Student: Which surface of the target does this binder cover?

Tutor: A helical face of a bacterial aldehyde dehydrogenase, where a strip of nonpolar and aromatic side chains lies beside a charged patch. Every structure and outcome here is computed from a model of the interface, not measured.

Student: The target sequence is: MERNERNIDVLNDLIKINNDRVEGYQKAITNTGETDIDLRNIFNQMADESRGYLRELTDQVRRLGGEPASGSTAPGKVYRVWMDVKSGLSRSERKSVLEECEYGEDAAQKAYEKALDAENDLSPEVRSLVQREKNNLKASHNTIKSHRDMQRKAKK

The starting minibinder, 92 residues long, is: KKKSRRSRDREERREELAKKIAAIAQAQAMIQKMIREELRELRRRRNDRGDRDDRGGDDRDRDDLEDSLDAFEFVQKNMRQMLEEFLEELDQ

Folding the sequences together gives this model.
Amino acid sequence: MERNERNIDVLNDLIKINNDRVEGYQKAITNTGETDIDLRNIFNQMADESRGYLRELTDQVRRLGGEPASGSTAPGKVYRVWMDVKSGLSRSERKSVLEECEYGEDAAQKAYEKALDAENDLSPEVRSLVQREKNNLKASHNTIKSHRDMQRKAKK
Amino acid sequence: KKKSRRSRDREERREELAKKIAAIAQAQAMIQKMIREELRELRRRRNDRGDRDDRGGDDRDRDDLEDSLDAFEFVQKNMRQMLEEFLEELDQ
Repeated sequence: MERNERNIDVLNDLIKINNDRVEGYQKAITNTGETDIDLRNIFNQMADESRGYLRELTDQVRRLGGEPASGSTAPGKVYRVWMDVKSGLSRSERKSVLEECEYGEDAAQKAYEKALDAENDLSPEVRSLVQREKNNLKASHNTIKSHRDMQRKAKK
Repeated sequence: KKKSRRSRDREERREELAKKIAAIAQAQAMIQKMIREELRELRRRRNDRGDRDDRGGDDRDRDDLEDSLDAFEFVQKNMRQMLEEFLEELDQ
């Protein structure tokens, strides 16, 4: 039970982070031009990946007898308010939107790294799930970086 | 003719600057409200724990506050950079 409560808390932290990711990529789509179909498809894919993680994390919380968290993190909400303000103050360029997405990807990586700290004493099943999601998120982060770098290449 | 174009250009720049400053002030107010709501939530969670010794809950509250302060600092740095850009525009 004490281990279950600790694991539930960690899983719920990751649920909130993935809610931040879904909302963040939805915002990025809104801030991306209608003709940037490649970026909008990537952003939708990233949001869908986090929806998958939300299902997996929610199932684990319920298996442990906990109540899945709702909502997102306060830092994520602050950041999205700023994204809206920034987009109204300057034109949303592909590079700027991708840089904002990269900030969000860094935050997700840090949250998953913290979740895997030995002091959390995750059960093998939970640790394996969190590690797999972290590995997938790293691949997603690399995808975002690659598209930002392609922006600079096209500008040449 | 030159005066008319110059007067319109100056008026447009002033309007754009005023909108930018108002948007930044509005963002600051919204963020302050969000910080107050986070502090209120942390107080509520602590009150819900009551006399219970829950070190995991206290650690989570501290982590949440640190994350919120980090986000606030990031936004403040961005706001400062935008204000500096606005000032550079005025010098031109």

The first replacement is G56Y, at a glycine in the binder's second helix that has no consistent contact with the target. What happens?

Tutor: Predicted binding is greatly improved. Tyr56 lies against the target's Arg6 and Glu119 and hydrogen-bonds to Asn120, so the ring probably adds a foothold beyond glycine's reach. This becomes the parent, the best design so far, on which the next round builds.

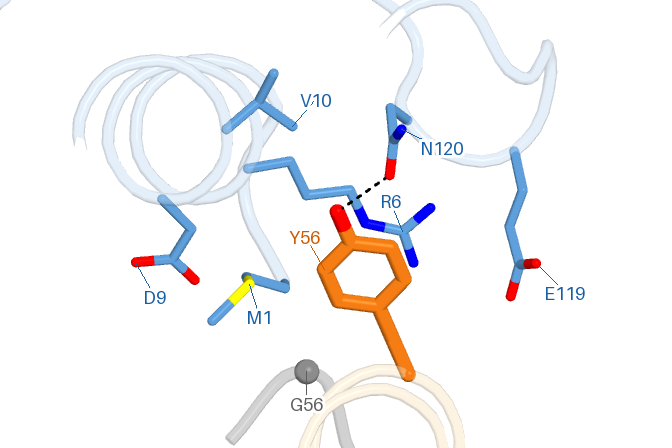
G56Y is shown with the old residue gray, the new one orange, and target residues including Arg6, Glu119 and Asn120 blue. Dashes in these pictures mark polar contacts in a single prediction; a bond that most other predictions lack is treated as absent in the text.

Student: In the first helix, binder Ala27 rests on target Val85. What does A27L do?

Tutor: It comes out far behind in the prediction. Leucine reaches target Val81, Trp82 and Val85, but binder Ile24 loses target Leu89 and binder Ile31 loses target Val81. The extra bulk may prop its neighbours away from the surface.

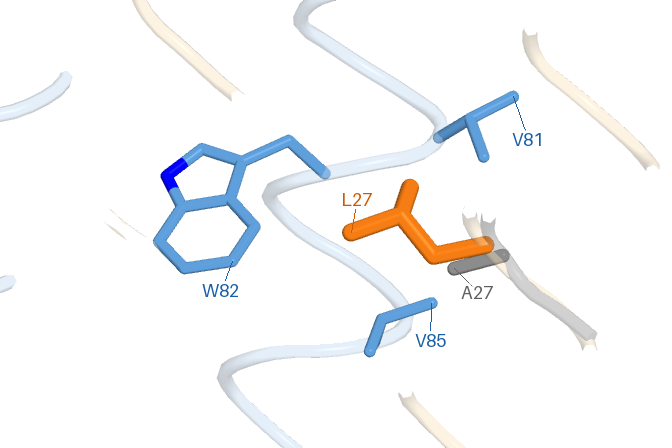
A27L is shown beside target Val81, Trp82 and Val85.

Student: How about S68V+N78I? Binder Ser68 grazes target Ala74 and Pro75, while binder Asn78 lies against target Trp82.

Tutor: The pair underperforms badly in silico. Val68 meets target Pro75 and Ile78 stays on Trp82, yet binder Ile24 and Ile31 lose the same contacts as in the previous round. These branched side chains may shift how the helices sit, though I can't separate their effects.

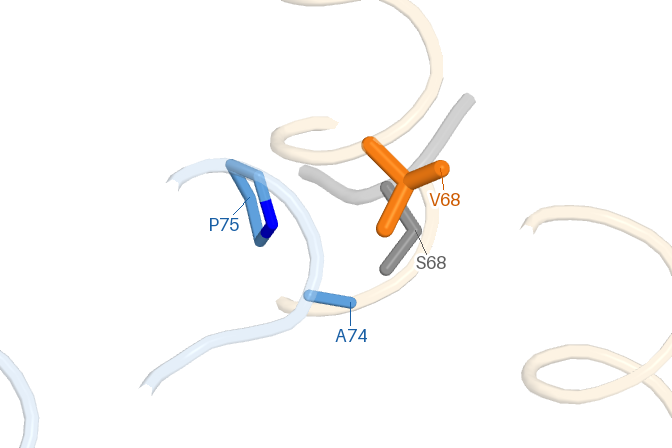
S68V appears with target Ala74 and Pro75.

Student: Binder Arg60 leans on target Asp9 and forms salt bridges with both it and Asp13. What follows from R60E?

Tutor: Predicted binding is sharply reduced. The binder can't be placed reliably, so there are no new contacts to describe. A glutamate facing two aspartates would presumably turn attraction into repulsion.

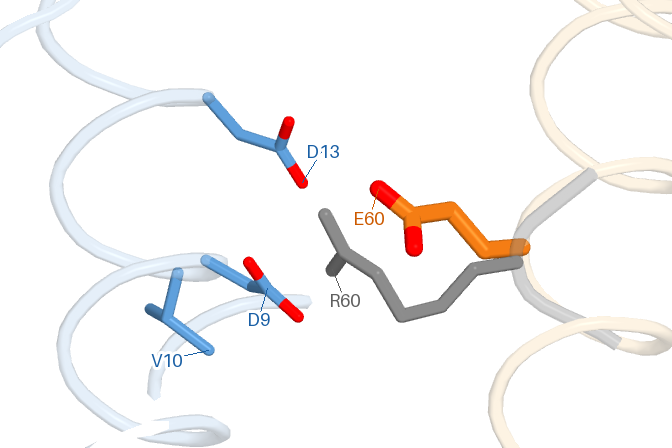
R60E is drawn with target Asp9, Val10 and Asp13.

Student: And K20Y, where the binder's lysine lies against target Leu89?

Tutor: That falls far behind the parent in the prediction. Tyrosine keeps the Leu89 contact, but binder Ile24 loses it, and binder Tyr56 loses its hydrogen bond to target Asn120. Perhaps a rigid ring shares this space less easily than a flexible lysine.

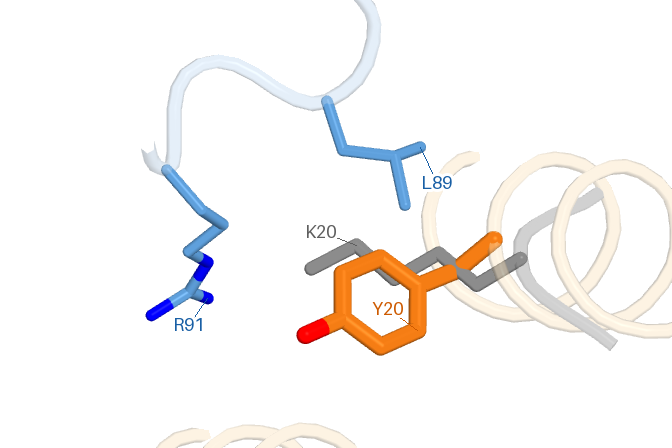
K20Y is shown near target Leu89 and Arg91.

Student: What about S68L, at the binder serine that skims target Ala74 and Pro75?

Tutor: It outperforms the parent in silico and is carried forward with G56Y. Leu68 settles against both residues, and binder Asn78 gains hydrogen bonds to target Trp82 and Lys86. Leucine likely covers this small nonpolar patch well, and it reaches farther and suits a helix better than the valine tried earlier.

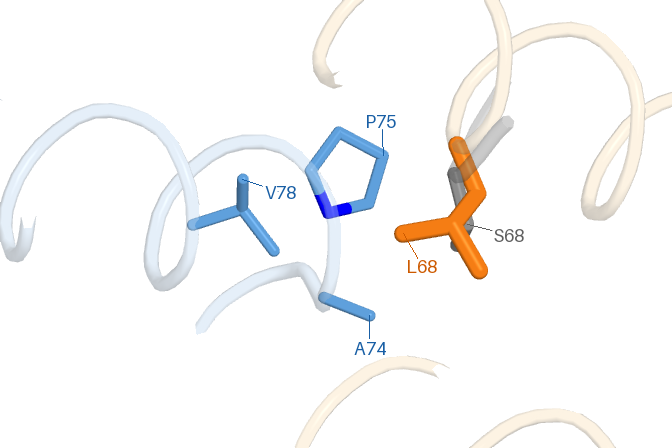
S68L appears alongside target Ala74, Pro75 and Val78.

Student: Back at binder Ala27, which sits on target Val85, how does A27G fare?

Tutor: Predicted binding is reduced. Glycine only brushes target Val81 and Val85, and binder Ile24 loses a contact with target Trp82. Alanine's methyl group probably fills a small space while helping to keep the helix steady.

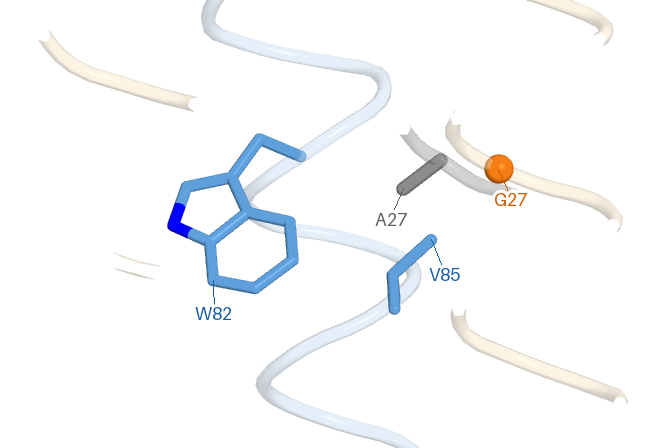
A27G is drawn beside target Trp82 and Val85.

Student: In this parent, binder Tyr56 rests against target Arg6, and binder Asp67 forms salt bridges with target Lys110 and Lys114. What does Y56P+D67E give?

Tutor: A design that comes out far behind in the prediction. Pro56 has no lasting contact, and Glu67 bridges only to Lys114. Losing the ring and losing the Lys110 bridge could both matter, but this round alone can't apportion the cost.

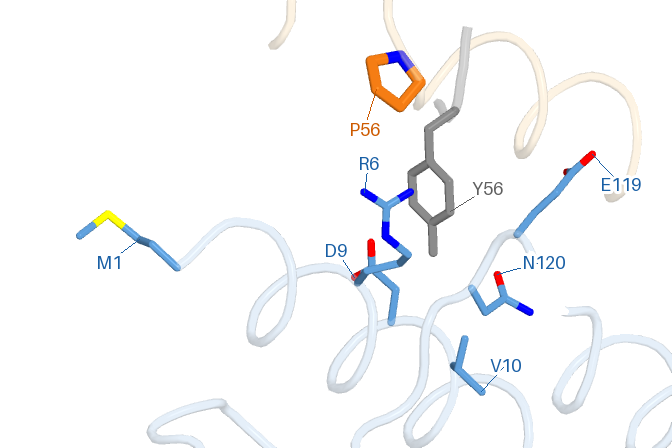
Y56P is shown with target residues including Arg6, Glu119 and Asn120.

Student: Next is Y56D+L68D, replacing the binder's tyrosine on target Arg6 and its leucine on target Ala74 and Pro75. How does that compare?

Tutor: Predicted binding is greatly reduced. Asp56 finds no stable partner, and Asp68 keeps only Pro75. Together the replacements remove an aromatic contact and put a charge against nonpolar surface, where shedding water is costly. Either might account for the drop.

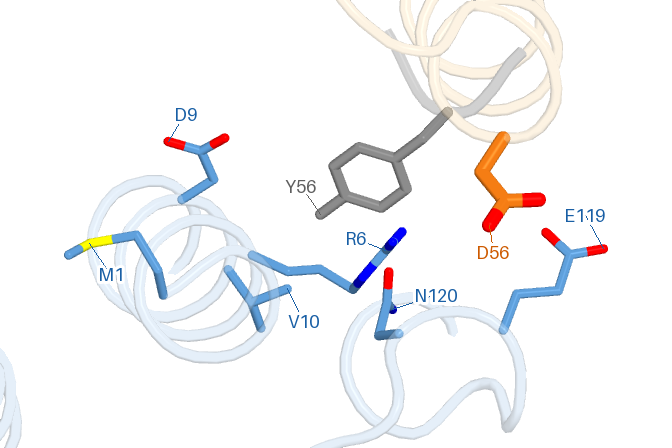
Y56D appears with target residues including Arg6, Asp9 and Glu119.

Student: Binder Ile31 touches target Val78 and Val81, and binder Ala71 touches target Pro75. What about I31L+A71I?

Tutor: It underperforms by a wide margin in silico. Ile71 spreads across target Pro75, Val78, Tyr79 and Tyr103, while Leu31 trades target Val78 for Trp82. Meanwhile binder Lys20, Ile24 and Met30 lose their respective contacts with target Leu89, Trp82 and Val81. One or both replacements may unseat the first helix.

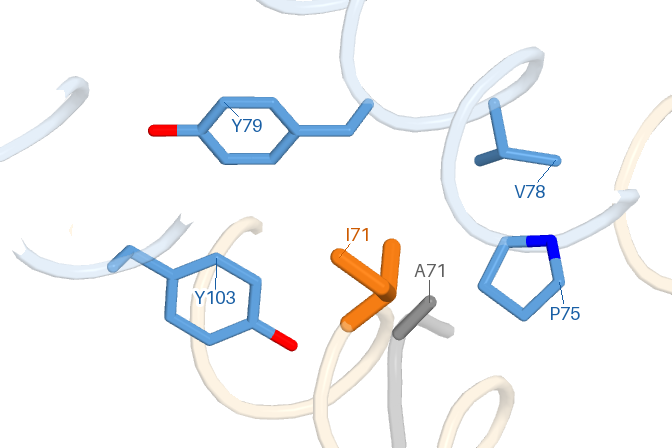
A71I is drawn among target Pro75, Val78, Tyr79 and Tyr103.

Student: What does Y56P do alone, at the binder tyrosine that meets target Arg6?

Tutor: Predicted binding is reduced. Proline again makes no consistent contact, which suggests that the tyrosine side chain itself contributes. The loss is smaller than with Y56P+D67E, so D67E appears to carry its own cost in that pair.

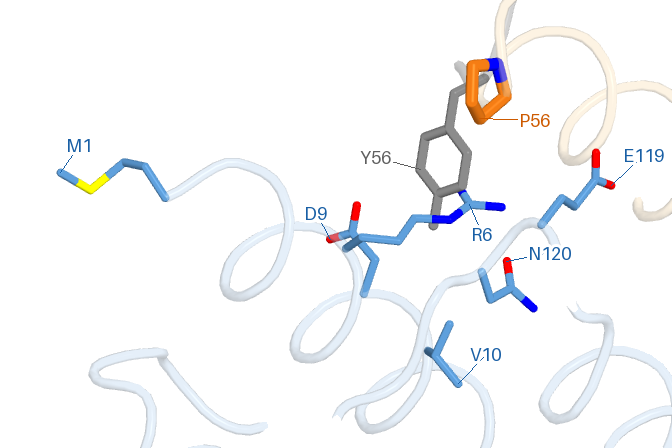
Y56P is pictured near target residues including Arg6, Asp9 and Val10.

Student: Binder Ala23 lightly brushes target Val85 and Leu89, and binder Glu38 lies against target Ala74. What comes of A23S+E38D?

Tutor: Predicted binding is essentially unchanged, and the parent stays. Ser23 brushes the same residues, while the shorter Asp38 only skims target Ala74 and Val78. Both positions seem to tolerate these modest changes, at least together.

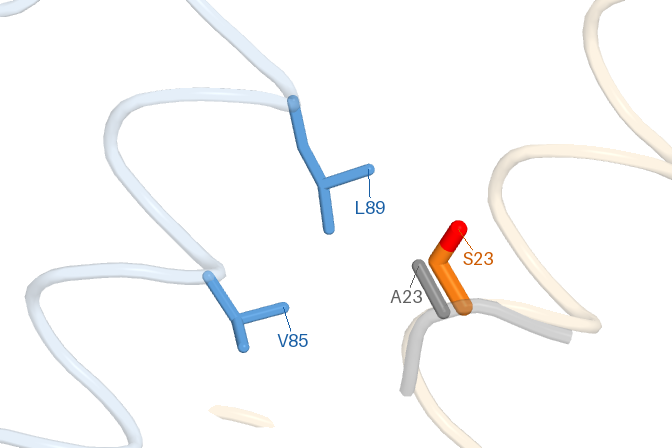
A23S is shown next to target Val85 and Leu89.

Student: And S4Q, in a binder loop with no regular target contact?

Tutor: It comes out about level in the prediction and isn't kept. Gln4 doesn't engage the target either, which probably explains why it matters so little.

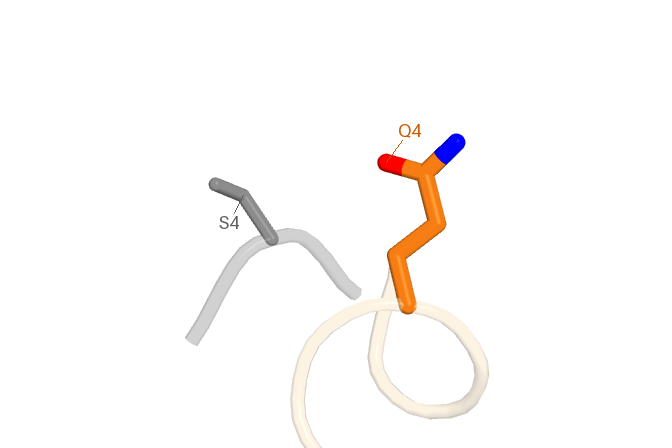
S4Q is shown with the old binder laid onto the new pose and no target residue near enough to draw.

Student: Binder Met34 lies across target Lys77, Val78 and Val81, and binder Ala71 still meets target Pro75. How does M34I+A71V do?

Tutor: It comes out ahead in the prediction and becomes the parent. Ile34 contacts target Ala74, Lys77 and Val78, while Val71 covers target Pro75, Val78 and Tyr79. Compact branched side chains plausibly fit this nonpolar stretch snugly, although some contacts elsewhere fade, including binder Phe74 with target Tyr103. Neither replacement is tested alone, so the credit goes to the pair.

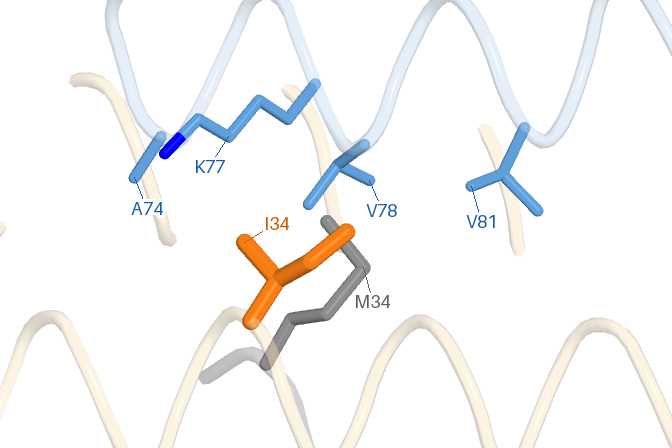
M34I appears with target Ala74, Lys77, Val78 and Val81.

Student: Binder Ala27 now only grazes target Val81 and Val85. What happens with A27V?

Tutor: It underperforms the parent in silico. Val27 contacts both more fully, but binder Ile24 loses target Leu89 and binder Met82 loses target Lys86. With leucine and glycine also behind, the likely lesson is that this spot suits a methyl group and little more.

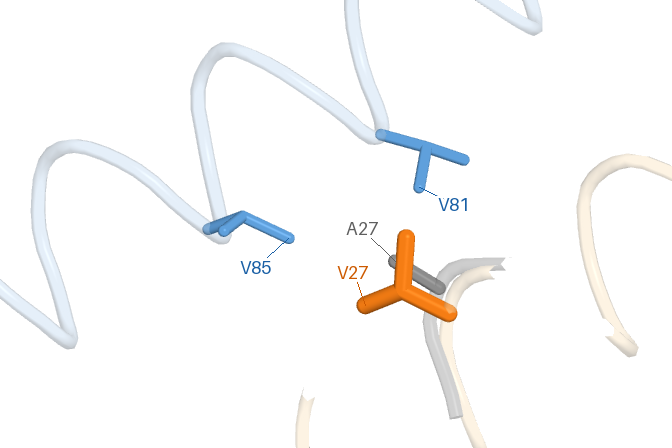
A27V is drawn beside target Val81 and Val85.

Student: What about D63R, where the binder's aspartate is just within reach of target Lys114?

Tutor: Predicted binding is about unchanged, so the parent stands. Arg63 forms a salt bridge with target Glu119 but also lies against the positively charged Lys114. The attraction and repulsion may roughly cancel.

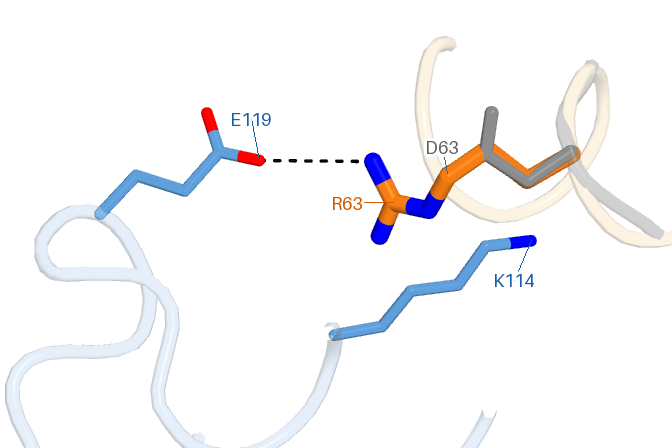
D63R is shown with target Lys114 and Glu119.

Student: Which design is best overall?

Tutor: The one carrying M34I+G56Y+S68L+A71V. Its predicted binding is greatly improved over the start, and its interface is modelled with confidence.

Its sequence is: KKKSRRSRDREERREELAKKIAAIAQAQAMIQKIIREELRELRRRRNDRGDRDDRYGDDRDRDDLEDLLDVFEFVQKNMRQMLEEFLEELDQ

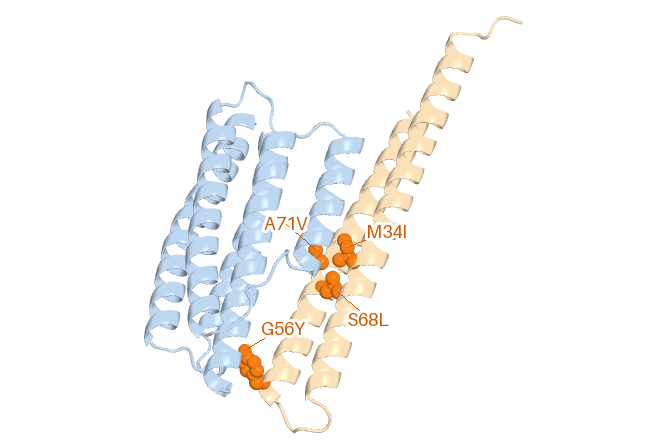
The whole final complex shows the target in pale blue and the binder in pale orange, with side chains that differ from the start as orange spheres.

Student: So what does this target want from a binder?

Tutor: The predictions favor closely fitted, mostly nonpolar cover along the target helix from Ala74 to Leu89. Binder Ile31, Ile34, Leu68 and Val71 cover the stretch from target Ala74 to Val81. Binder Val75, Asn78, Met79 and Met82 gather around target Trp82, and binder Lys20 and Ile24 meet target Leu89. At the charged patch, they favor a tyrosine at binder position 56 against target Arg6, an arginine at 60 facing target Asp9 and Asp13, and probably an aspartate at 67 between target Lys110 and Lys114.

They disfavor reversing the charge at binder position 60, giving up the ring at 56, putting tyrosine at 20, or going larger or smaller than alanine at 27. A charge at 68 is suspect too, though it appears only in a pair. Added bulk seems to pay where it reaches uncovered surface and leaves the neighbouring side chains largely in place.